# Side-chain preferences at an antibody interface with an Agromyces aldolase

The target was ketohydroxyglutarate aldolase from Agromyces, or possibly one domain of it: MSEPDAPGGRRVHVTVTGRGVDDALADLRDAGLEVDEALRGLGIVTGRAAPDAVERMRGLPGVTVEPEDQVQLPPPDAPVQ

The starting binder was an antibody Fv with these heavy-chain and light-chain variable domains: VH: DVQLQESGPGLVKPSQSLSLTCSVTGYSITSVLLLNWIRQFPGNKLEWMGYINRYGGSIYNPSLKNRVSITRDTSKNQFFLKLNSVTAEDTARYYCTRQDYLIAYWGQGTLVTVSA VL: DIVMTQSQKFMSTSVGDRVSITCKASQNIESYLAWYQQKPGQSPKLLIYSASTRFTGVPDRFTGSGSGTDFTLTINNMKSEDLADYFCQQFYDAPLTFGAGTKLELK

The two are predicted to dock like this:
Amino acid sequence: MSEPDAPGGRRVHVTVTGRGVDDALADLRDAGLEVDEALRGLGIVTGRAAPDAVERMRGLPGVTVEPEDQVQLPPPDAPVQ
Amino acid sequence: DVQLQESGPGLVKPSQSLSLTCSVTGYSITSVLLLNWIRQFPGNKLEWMGYINRYGGSIYNPSLKNRVSITRDTSKNQFFLKLNSVTAEDTARYYCTRQDYLIAYWGQGTLVTVSA
Amino acid sequence: DIVMTQSQKFMSTSVGDRVSITCKASQNIESYLAWYQQKPGQSPKLLIYSASTRFTGVPDRFTGSGSGTDFTLTINNMKSEDLADYFCQQFYDAPLTFGAGTKLELK
Repeated sequence: MSEPDAPGGRRVHVTVTGRGVDDALADLRDAGLEVDEALRGLGIVTGRAAPDAVERMRGLPGVTVEPEDQVQLPPPDAPVQ
Repeated sequence: DVQLQESGPGLVKPSQSLSLTCSVTGYSITSVLLLNWIRQFPGNKLEWMGYINRYGGSIYNPSLKNRVSITRDTSKNQFFLKLNSVTAEDTARYYCTRQDYLIAYWGQGTLVTVSA
Repeated sequence: DIVMTQSQKFMSTSVGDRVSITCKASQNIESYLAWYQQKPGQSPKLLIYSASTRFTGVPDRFTGSGSGTDFTLTINNMKSEDLADYFCQQFYDAPLTFGAGTKLELK
């Protein structure tokens, strides 16, 4: 039992609806989210979380958590029309 | 190709409601991050009115939130703007847009004139 | 609300010139800034995002610079098709806000 835990957790996208993003950030950090980026204007927070932290975050009001999967969100440089 | 097209009445009387439809082709509206309504006034000033996120939650510009509603119908792949109690100051070109972190895809815009 | 100020409403220029359009934010927005081009009768088109990254298909003569509060769009070797309105827009916080625009005109 002497080996250190693996660093980080899995990457997640968090959508915040109906509440302030900065207020949600406090709750998300308390739940165990390691924040990478907060896109306040878009209601999105990205970061890493262990599985138990993900479950805690899913219990928060106005919060939807998805595992980061490259096919679940459009890429930032989607084709121009 | 990604396509957004605005439709609705071009002339609205004061005190009535303005209702617009954005019809989306080429992708499902549930697969994008955000869908916006943005308007452009005479004189070119742009104003973000609000967005609807991929889960159907809406966020509005605080200056408009008690007059504006943004909703969607995923079975028709459409989303809607309703603006209540309009005045001549609501005369503008109204755009629907797709936001994927950026506002990169715009409809052609539809002119709405508010006049007696 | 974050106010985006484009102090130059009009700029007179000539083909071949280097043109710089400025945009100032009322608070630190890091690099969460976009530039749009709009030609008469058209919808805005994205040129630059994240302050300095060109969107797909945008010619190399367009460059964006700045961070924090002061931003610049530079057009090197201006061409006649670049005559348009240019808008900055922040996506740091809601409500999303735009500058009032800068119109490039021939001199």

Residues are numbered sequentially along each chain, not by an antibody convention. All structures and outcomes described here were predicted by computation, and none was measured.

The site centred on a short helical turn of the target, Arg40, Gly41 and Leu42, flanked by strand residues Glu37, Leu39 and Ile44. In the starting model, light-chain CDR3 met this turn, while heavy-chain Leu34, Tyr51 and Tyr101 gathered around Leu42. Heavy-chain CDR2 also covered a polar patch formed by target Thr15, Thr17, Thr64 and Glu66, and heavy-chain CDR3 lay against the proline-rich target loop that follows Leu73.

## The heavy-chain aromatic contacts

The first mutant, heavy-chain Y101N/L102V, had weaker predicted binding than the starting design, which remained the current lead. Heavy-chain Tyr101 had rested against target Leu39, Leu42 and Pro76, whereas its neighbour Leu102 only grazed Pro76. The mutant could not be placed reliably on the target. A small polar asparagine would probably cover this hydrophobic surface poorly, although the two replacements were not separated.

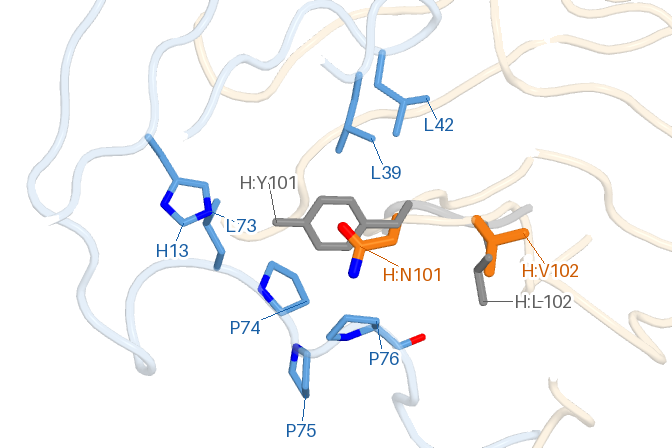
Heavy-chain Y101N/L102V is overlaid on the earlier pose near target Leu39, Leu42 and Pro76, with old side chains in gray, new ones in orange and target residues in blue. In every panel, a dashed line is a polar contact in that particular model; the description keeps to bonds found in a majority of the models.

Heavy-chain R54F/Y55N also reduced predicted binding. Heavy-chain Tyr55 had lain across target Thr15 and Thr64 and hydrogen-bonded to Glu66, while heavy-chain Arg54 made marginal contact with Glu66, Gln72 and Leu73. No dependable structure emerged. Poorer coverage of the threonines and loss of a positive charge near the glutamate were both plausible causes.

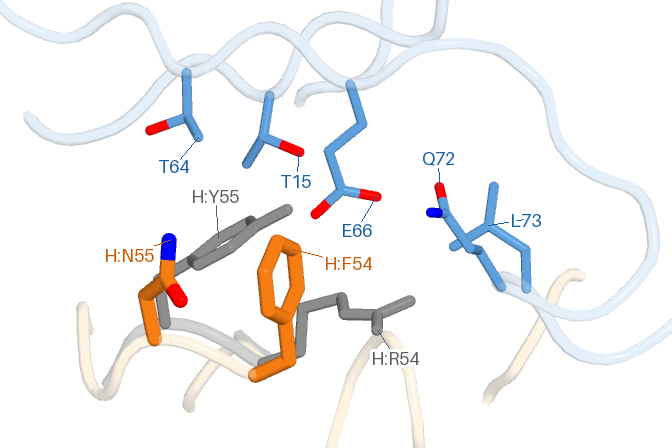
Heavy-chain R54F/Y55N is superimposed on the earlier pose beside target Thr15, Thr64 and Glu66.

Combining heavy-chain Y51H with light-chain Y92A left predicted binding essentially unchanged, and the pair was not kept. Heavy-chain Tyr51 had leaned on target Leu42 and hydrogen-bonded to its backbone. Light-chain Tyr92 had bonded to target Gly41 through main-chain atoms, which alanine also possesses. Histidine likewise retains a ring able to form hydrogen bonds, but the binding geometry was too uncertain to show whether either contact survived.

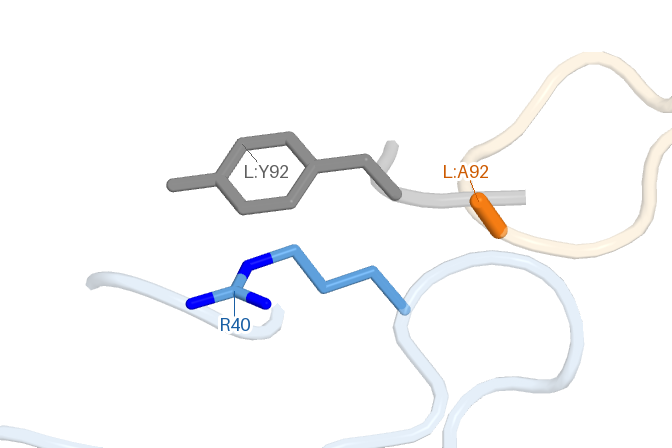
Light-chain Y92A is shown beside target Arg40.

Heavy-chain Y101W with light-chain Y49R was predicted to be damaging. The first replacement enlarged the ring that had met target Leu39, Leu42 and Pro76, and the second put a positive charge at a framework position that had just reached target Asp77. Without a trustworthy model of the complex, neither a poor tryptophan fit nor a disturbance by the arginine could be established.

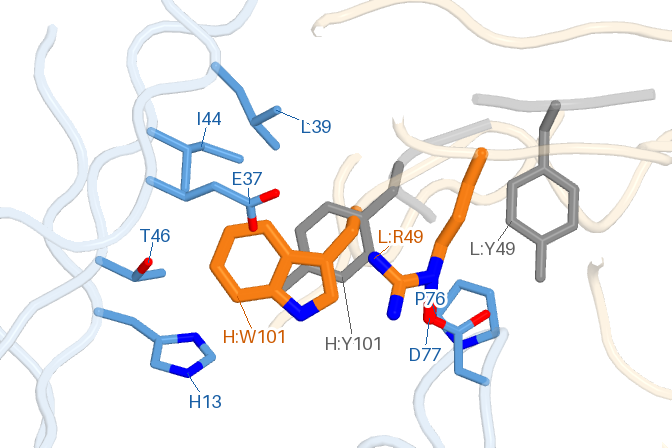
Heavy-chain Y101W and light-chain Y49R appear with target residues including Leu39, Ile44, Pro76 and Asp77.

Heavy-chain L33Y/Y105P was predicted to be tolerated, with no gain to displace the current lead. Heavy-chain Leu33 had made hydrophobic contact with target Ile44 and Leu73, and heavy-chain Tyr105 with target Val80. The mutant's placement was unresolved, so the contacts did not explain why such substantial chemical changes had so little effect.

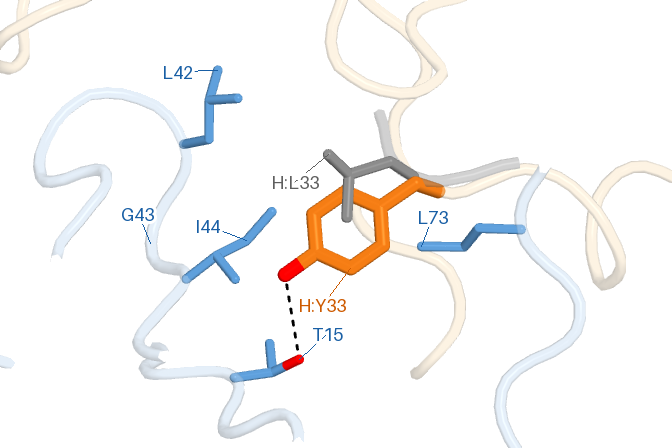
Heavy-chain L33Y is shown among target Thr15, Leu42, Ile44 and Leu73.

## The helical turn and its surroundings

The modelled interface deteriorated with the single replacement light-chain L96V. The leucine had sat against target Gly41, which has no side chain and so allows a close approach to the backbone. The shorter, branched valine may have failed to reach that surface, though no reliable pose was available to confirm this.

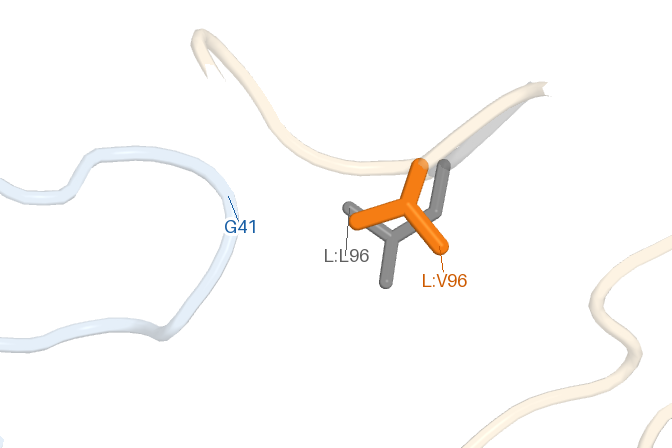
Light-chain L96V is laid onto the earlier pose next to target Gly41.

Predicted binding was about the same for heavy-chain S31A with light-chain A94S, and neither was carried forward. Heavy-chain Ser31 had no consistent partner, and the alanine only brushed target Gln72 and Leu73. Light-chain position 94 stayed in glancing contact with target Arg40 and Gly41. As the antibody shifted, light-chain Leu96 gained contact with target Leu42 while heavy-chain Tyr101 lost Leu42 and Pro76, changes that may have offset one another.

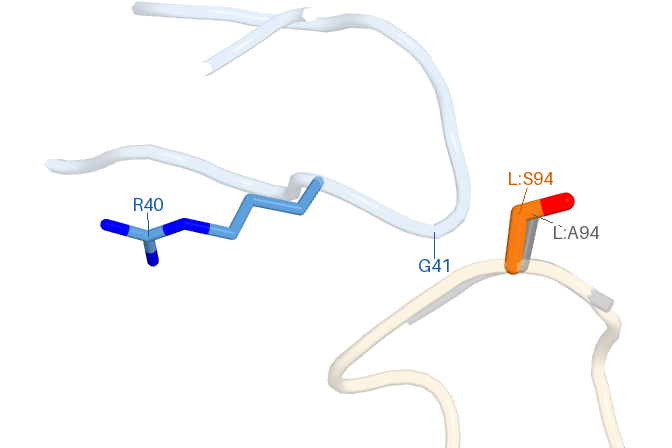
Light-chain A94S is shown with target Arg40 and Gly41.

Light-chain S31K/D93Y improved predicted binding and became the current lead. Light-chain Asp93 had rested against target Arg40; the tyrosine kept that contact and extended to target Asp22, packing against it and forming a hydrogen bond. Light-chain Lys31 just reached target Glu37, where the serine had made no lasting contact. Elsewhere, heavy-chain Asp100 gained packing with target Leu73 and light-chain Tyr32 with Glu37, while heavy-chain Tyr101 left Leu42. The tyrosine's longer reach offered the most visible explanation, but both replacements also made the light chain less negative near acidic target residues.

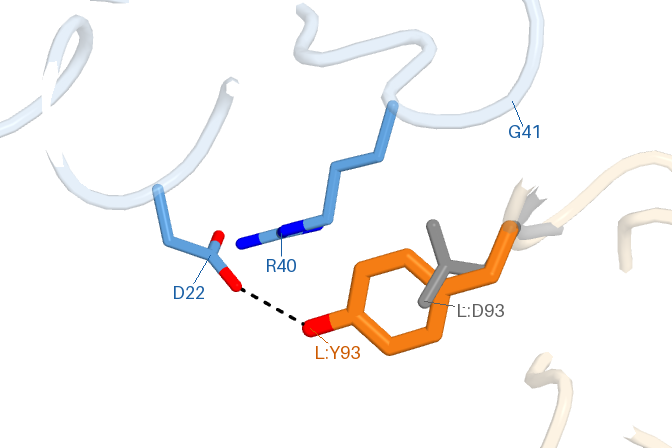
Light-chain D93Y is shown with target Asp22, Arg40 and Gly41.

On this background, light-chain L96D made predicted binding far weaker. A carboxylate replaced the leucine that had covered target Gly41, and the complex could no longer be modelled with confidence. Removing an unpaired charge from water is costly. Together with the valine result, this suggested that the position needed both a nonpolar side chain and sufficient length.

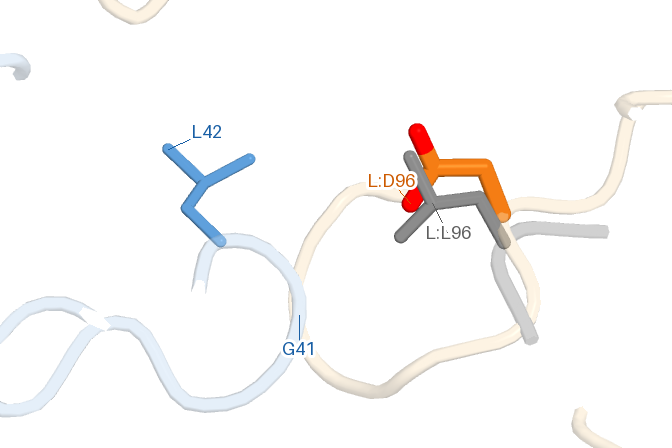
Light-chain L96D appears beside target Gly41 and Leu42.

## The polar patch and adjoining contacts

Heavy-chain S58A made no appreciable difference to predicted binding and was not retained. The serine's faint contact with target Thr17 disappeared, as did the packing of light-chain Phe55 against target Val80. Both contacts therefore seemed dispensable.

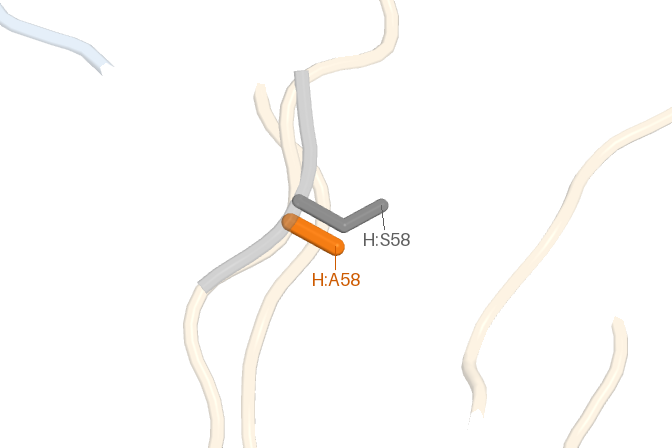
Heavy-chain S58A is shown with no target residue near enough to be drawn.

A large reduction in predicted binding followed heavy-chain D100F with light-chain K31N. Heavy-chain Asp100 had lain against target Leu73, and light-chain Lys31 at the edge of target Glu37. Although phenylalanine might seem a natural partner for leucine, the mutant yielded no credible bound arrangement. The ring may have crowded or reshaped heavy-chain CDR3, and removal of the lysine's charge may also have contributed.

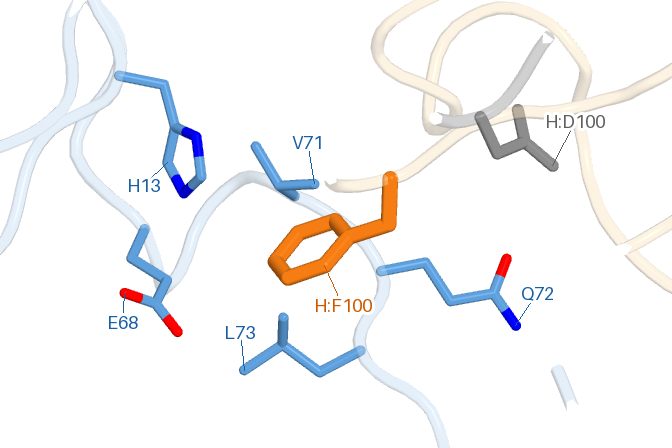
Heavy-chain D100F is shown near target His13, Glu68, Val71 and Leu73.

With heavy-chain Y55V and light-chain A94V, the modelled interface improved greatly, and this mutant became the current lead. Heavy-chain Val55 kept contact with target Thr64 but gave up the tyrosine's contacts with Thr15 and Glu66, including the hydrogen bond. Light-chain Val94 settled against target Gly41, which the alanine had scarcely reached. The antibody also moved: heavy-chain Tyr27 and Val32 met target Pro74, heavy-chain Tyr51 gained a hydrogen bond to the backbone of target Gly43, and light-chain Phe55 left target Val80. Less bulk at the polar patch and more at the turn may have allowed better seating, although neither replacement was tested alone.

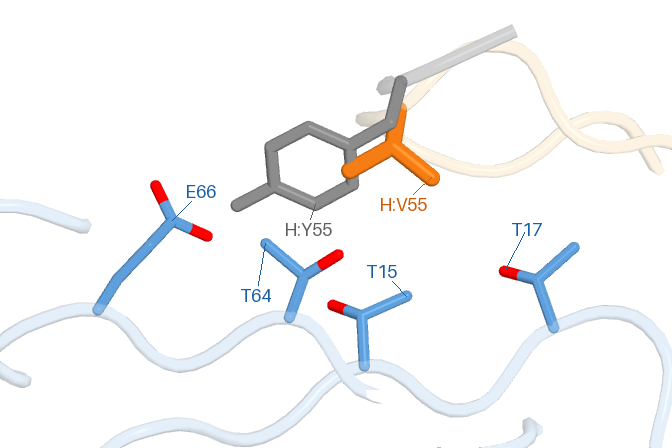
Heavy-chain Y55V is shown with target Thr15, Thr17, Thr64 and Glu66.

## The central strands, the turn and the proline-rich loop

Heavy-chain Y51R/Y105Q was predicted to be severely damaging. Heavy-chain Tyr51 had hydrogen-bonded to the backbone of target Gly41, Leu42 and Gly43. Arginine kept the Gly41 and Leu42 bonds and the packing against Leu42, but lost Gly43. Heavy-chain Gln105 did not maintain the tyrosine's contact with target Pro76. In the shifted pose, heavy-chain Tyr27 and Val32 left target Pro74, and heavy-chain Gln99 left Leu42. New contacts from heavy-chain Tyr101 to Leu42 and from light-chain Phe55 to target Asp77 apparently did not compensate.

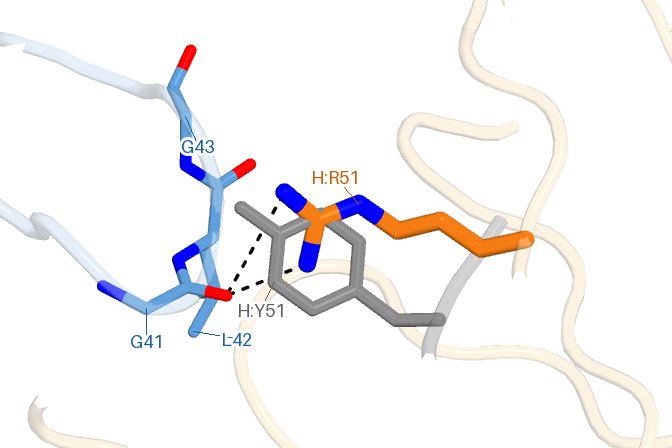
Heavy-chain Y51R appears alongside target Gly41, Leu42 and Gly43.

Predicted binding was also much weaker with light-chain Y32R. The tyrosine had hydrogen-bonded to target Glu37 and lain against both Glu37 and Leu39. Arginine formed a salt bridge with Glu37 and still met Leu39, but the antibody was displaced, and heavy-chain Tyr27, Val32 and Arg98 all lost their packing against target Pro74. A favourable local charge pair thus seemed to come at the expense of contacts across the interface.

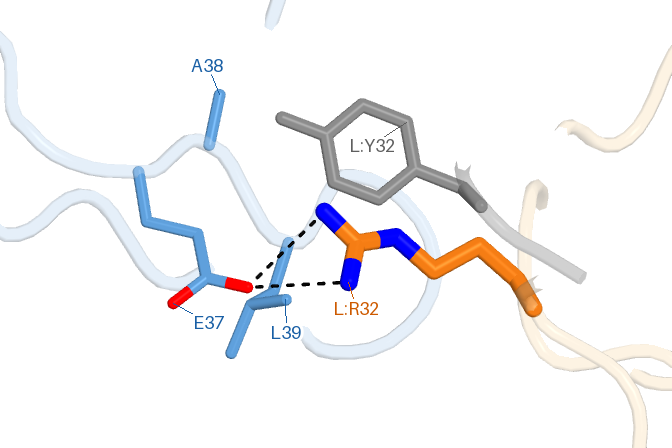
Light-chain Y32R is shown with target Glu37, Ala38 and Leu39.

Heavy-chain Y101L reduced predicted binding. In the current lead, the tyrosine hydrogen-bonded to target His13 and nestled among His13, Leu39, Ile44 and Leu73. Leucine preserved much of this packing and added target Thr46, but lost the hydrogen bond and Leu73. Heavy-chain Tyr27 gained contact with Leu73 as heavy-chain Leu33 lost it, and heavy-chain Val32 left target Pro74. Hydrophobicity alone appeared insufficient at a site suited to a ring with a polar tip.

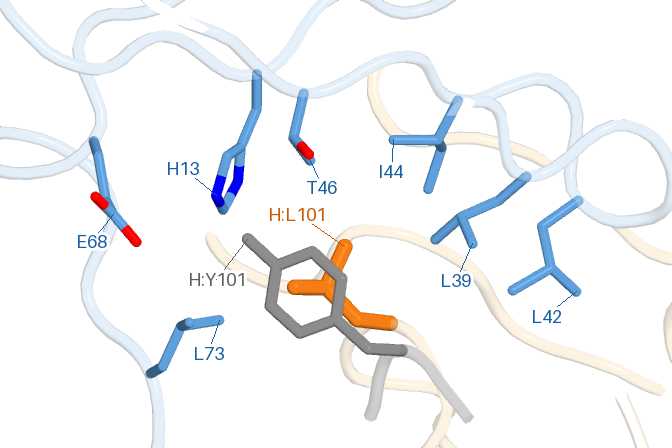
Heavy-chain Y101L is shown among target His13, Leu39, Ile44, Thr46 and Leu73.

Light-chain F91L was predicted to be advantageous and was carried forward as the current lead. The phenylalanine had formed a main-chain hydrogen bond with target Gly41, whereas leucine only skimmed Gly41 and Leu42, so the local contacts did not explain the gain. Further away, heavy-chain Ser31 met target Pro74 as heavy-chain Val32 released it, and heavy-chain Val55 reached target Thr15. The smaller side chain may have acted indirectly, by easing the fit of neighbouring loops.

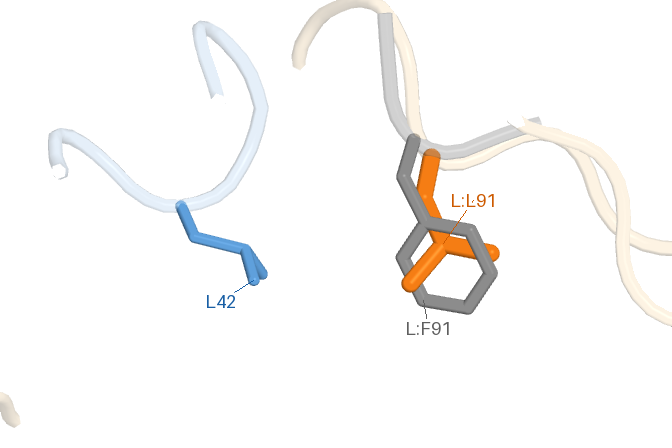
Light-chain F91L is shown next to target Leu42.

Under heavy-chain V55G/Y105R, the modelled interface deteriorated. Glycine lost the valine's contacts with target Thr15 and Thr64, and arginine exchanged the tyrosine's packing against target Pro76 and Asp77 for a tenuous contact with Gln81. The pose changed, bringing heavy-chain Tyr101 into packing and a hydrogen bond with target Glu37. However, heavy-chain Ser31 and Arg98 lost their contacts with target Pro74, including the arginine's hydrogen bond to its backbone. Losses at either the polar patch or the loop could have accounted for the result.

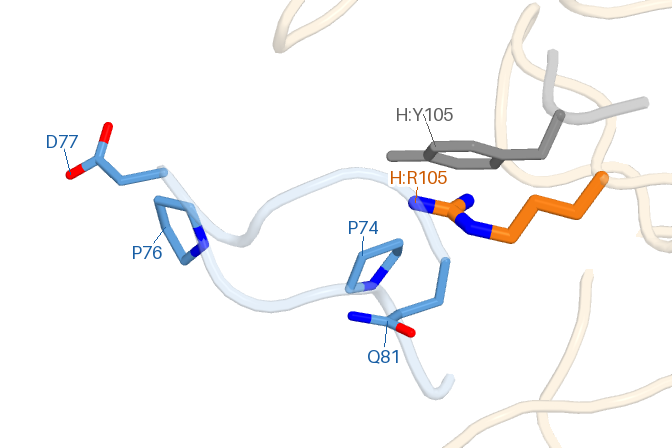
Heavy-chain Y105R appears with target Pro74, Pro76, Asp77 and Gln81.

## The interface as a whole

The best design carried heavy-chain Y55V and light-chain S31K/F91L/D93Y/A94V. Its interface was modelled with confidence, and its predicted binding was far stronger than that of the starting antibody.

Its sequence was: VH: DVQLQESGPGLVKPSQSLSLTCSVTGYSITSVLLLNWIRQFPGNKLEWMGYINRVGGSIYNPSLKNRVSITRDTSKNQFFLKLNSVTAEDTARYYCTRQDYLIAYWGQGTLVTVSA VL: DIVMTQSQKFMSTSVGDRVSITCKASQNIEKYLAWYQQKPGQSPKLLIYSASTRFTGVPDRFTGSGSGTDFTLTINNMKSEDLADYFCQQLYYVPLTFGAGTKLELK

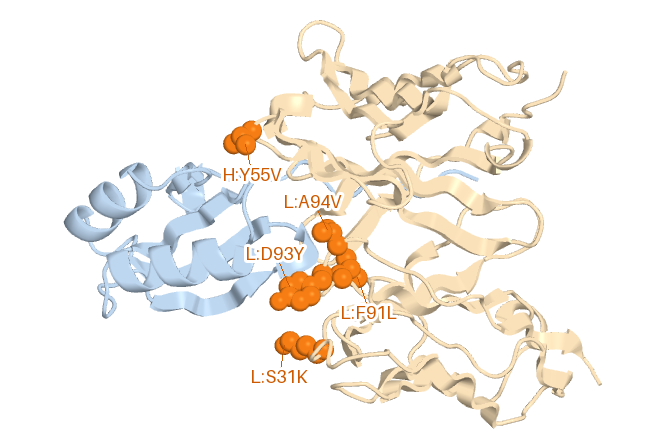
The whole final complex is shown with the target in pale blue, the binder in pale orange and the side chains that differ from the start as orange spheres.

At the target's helical turn, the predictions favoured close, uncharged coverage. Light-chain Val94 and Leu96 lay against Gly41, light-chain Tyr92 and Tyr93 against Arg40, and heavy-chain Leu34 and Tyr51 against Leu42. Heavy-chain Tyr51 and light-chain Tyr92 also hydrogen-bonded to the turn's backbone, although a joint change to histidine and alanine had been tolerated in the starting design. Leucine was preferred to phenylalanine at light-chain position 91.

On the strands, the predictions favoured tyrosine at heavy-chain position 101 and light-chain position 32, where the rings covered target Leu39 and hydrogen-bonded to His13 and Glu37, respectively. The best design met the target's Thr15 and Thr64 with a compact valine at heavy-chain position 55, while heavy-chain Asn53 bonded to Thr17 and heavy-chain Arg54 paired with Glu66. It held the proline-rich loop through heavy-chain Tyr27, Ser31, Arg98, Asp100 and Tyr105.

Single replacements argued against valine or aspartate at light-chain position 96, arginine at light-chain position 32 and leucine at heavy-chain position 101. Paired replacements cast less certain doubt on heavy-chain Arg51, Phe100, Asn55 or Gly55, Asn101 or Trp101, and Gln105 or Arg105. Overall, the predictions favoured side chains that let the antibody engage the turn, the strands and the loop together, and a new polar bond did not make up for a pose that drew the heavy chain away from target Pro74.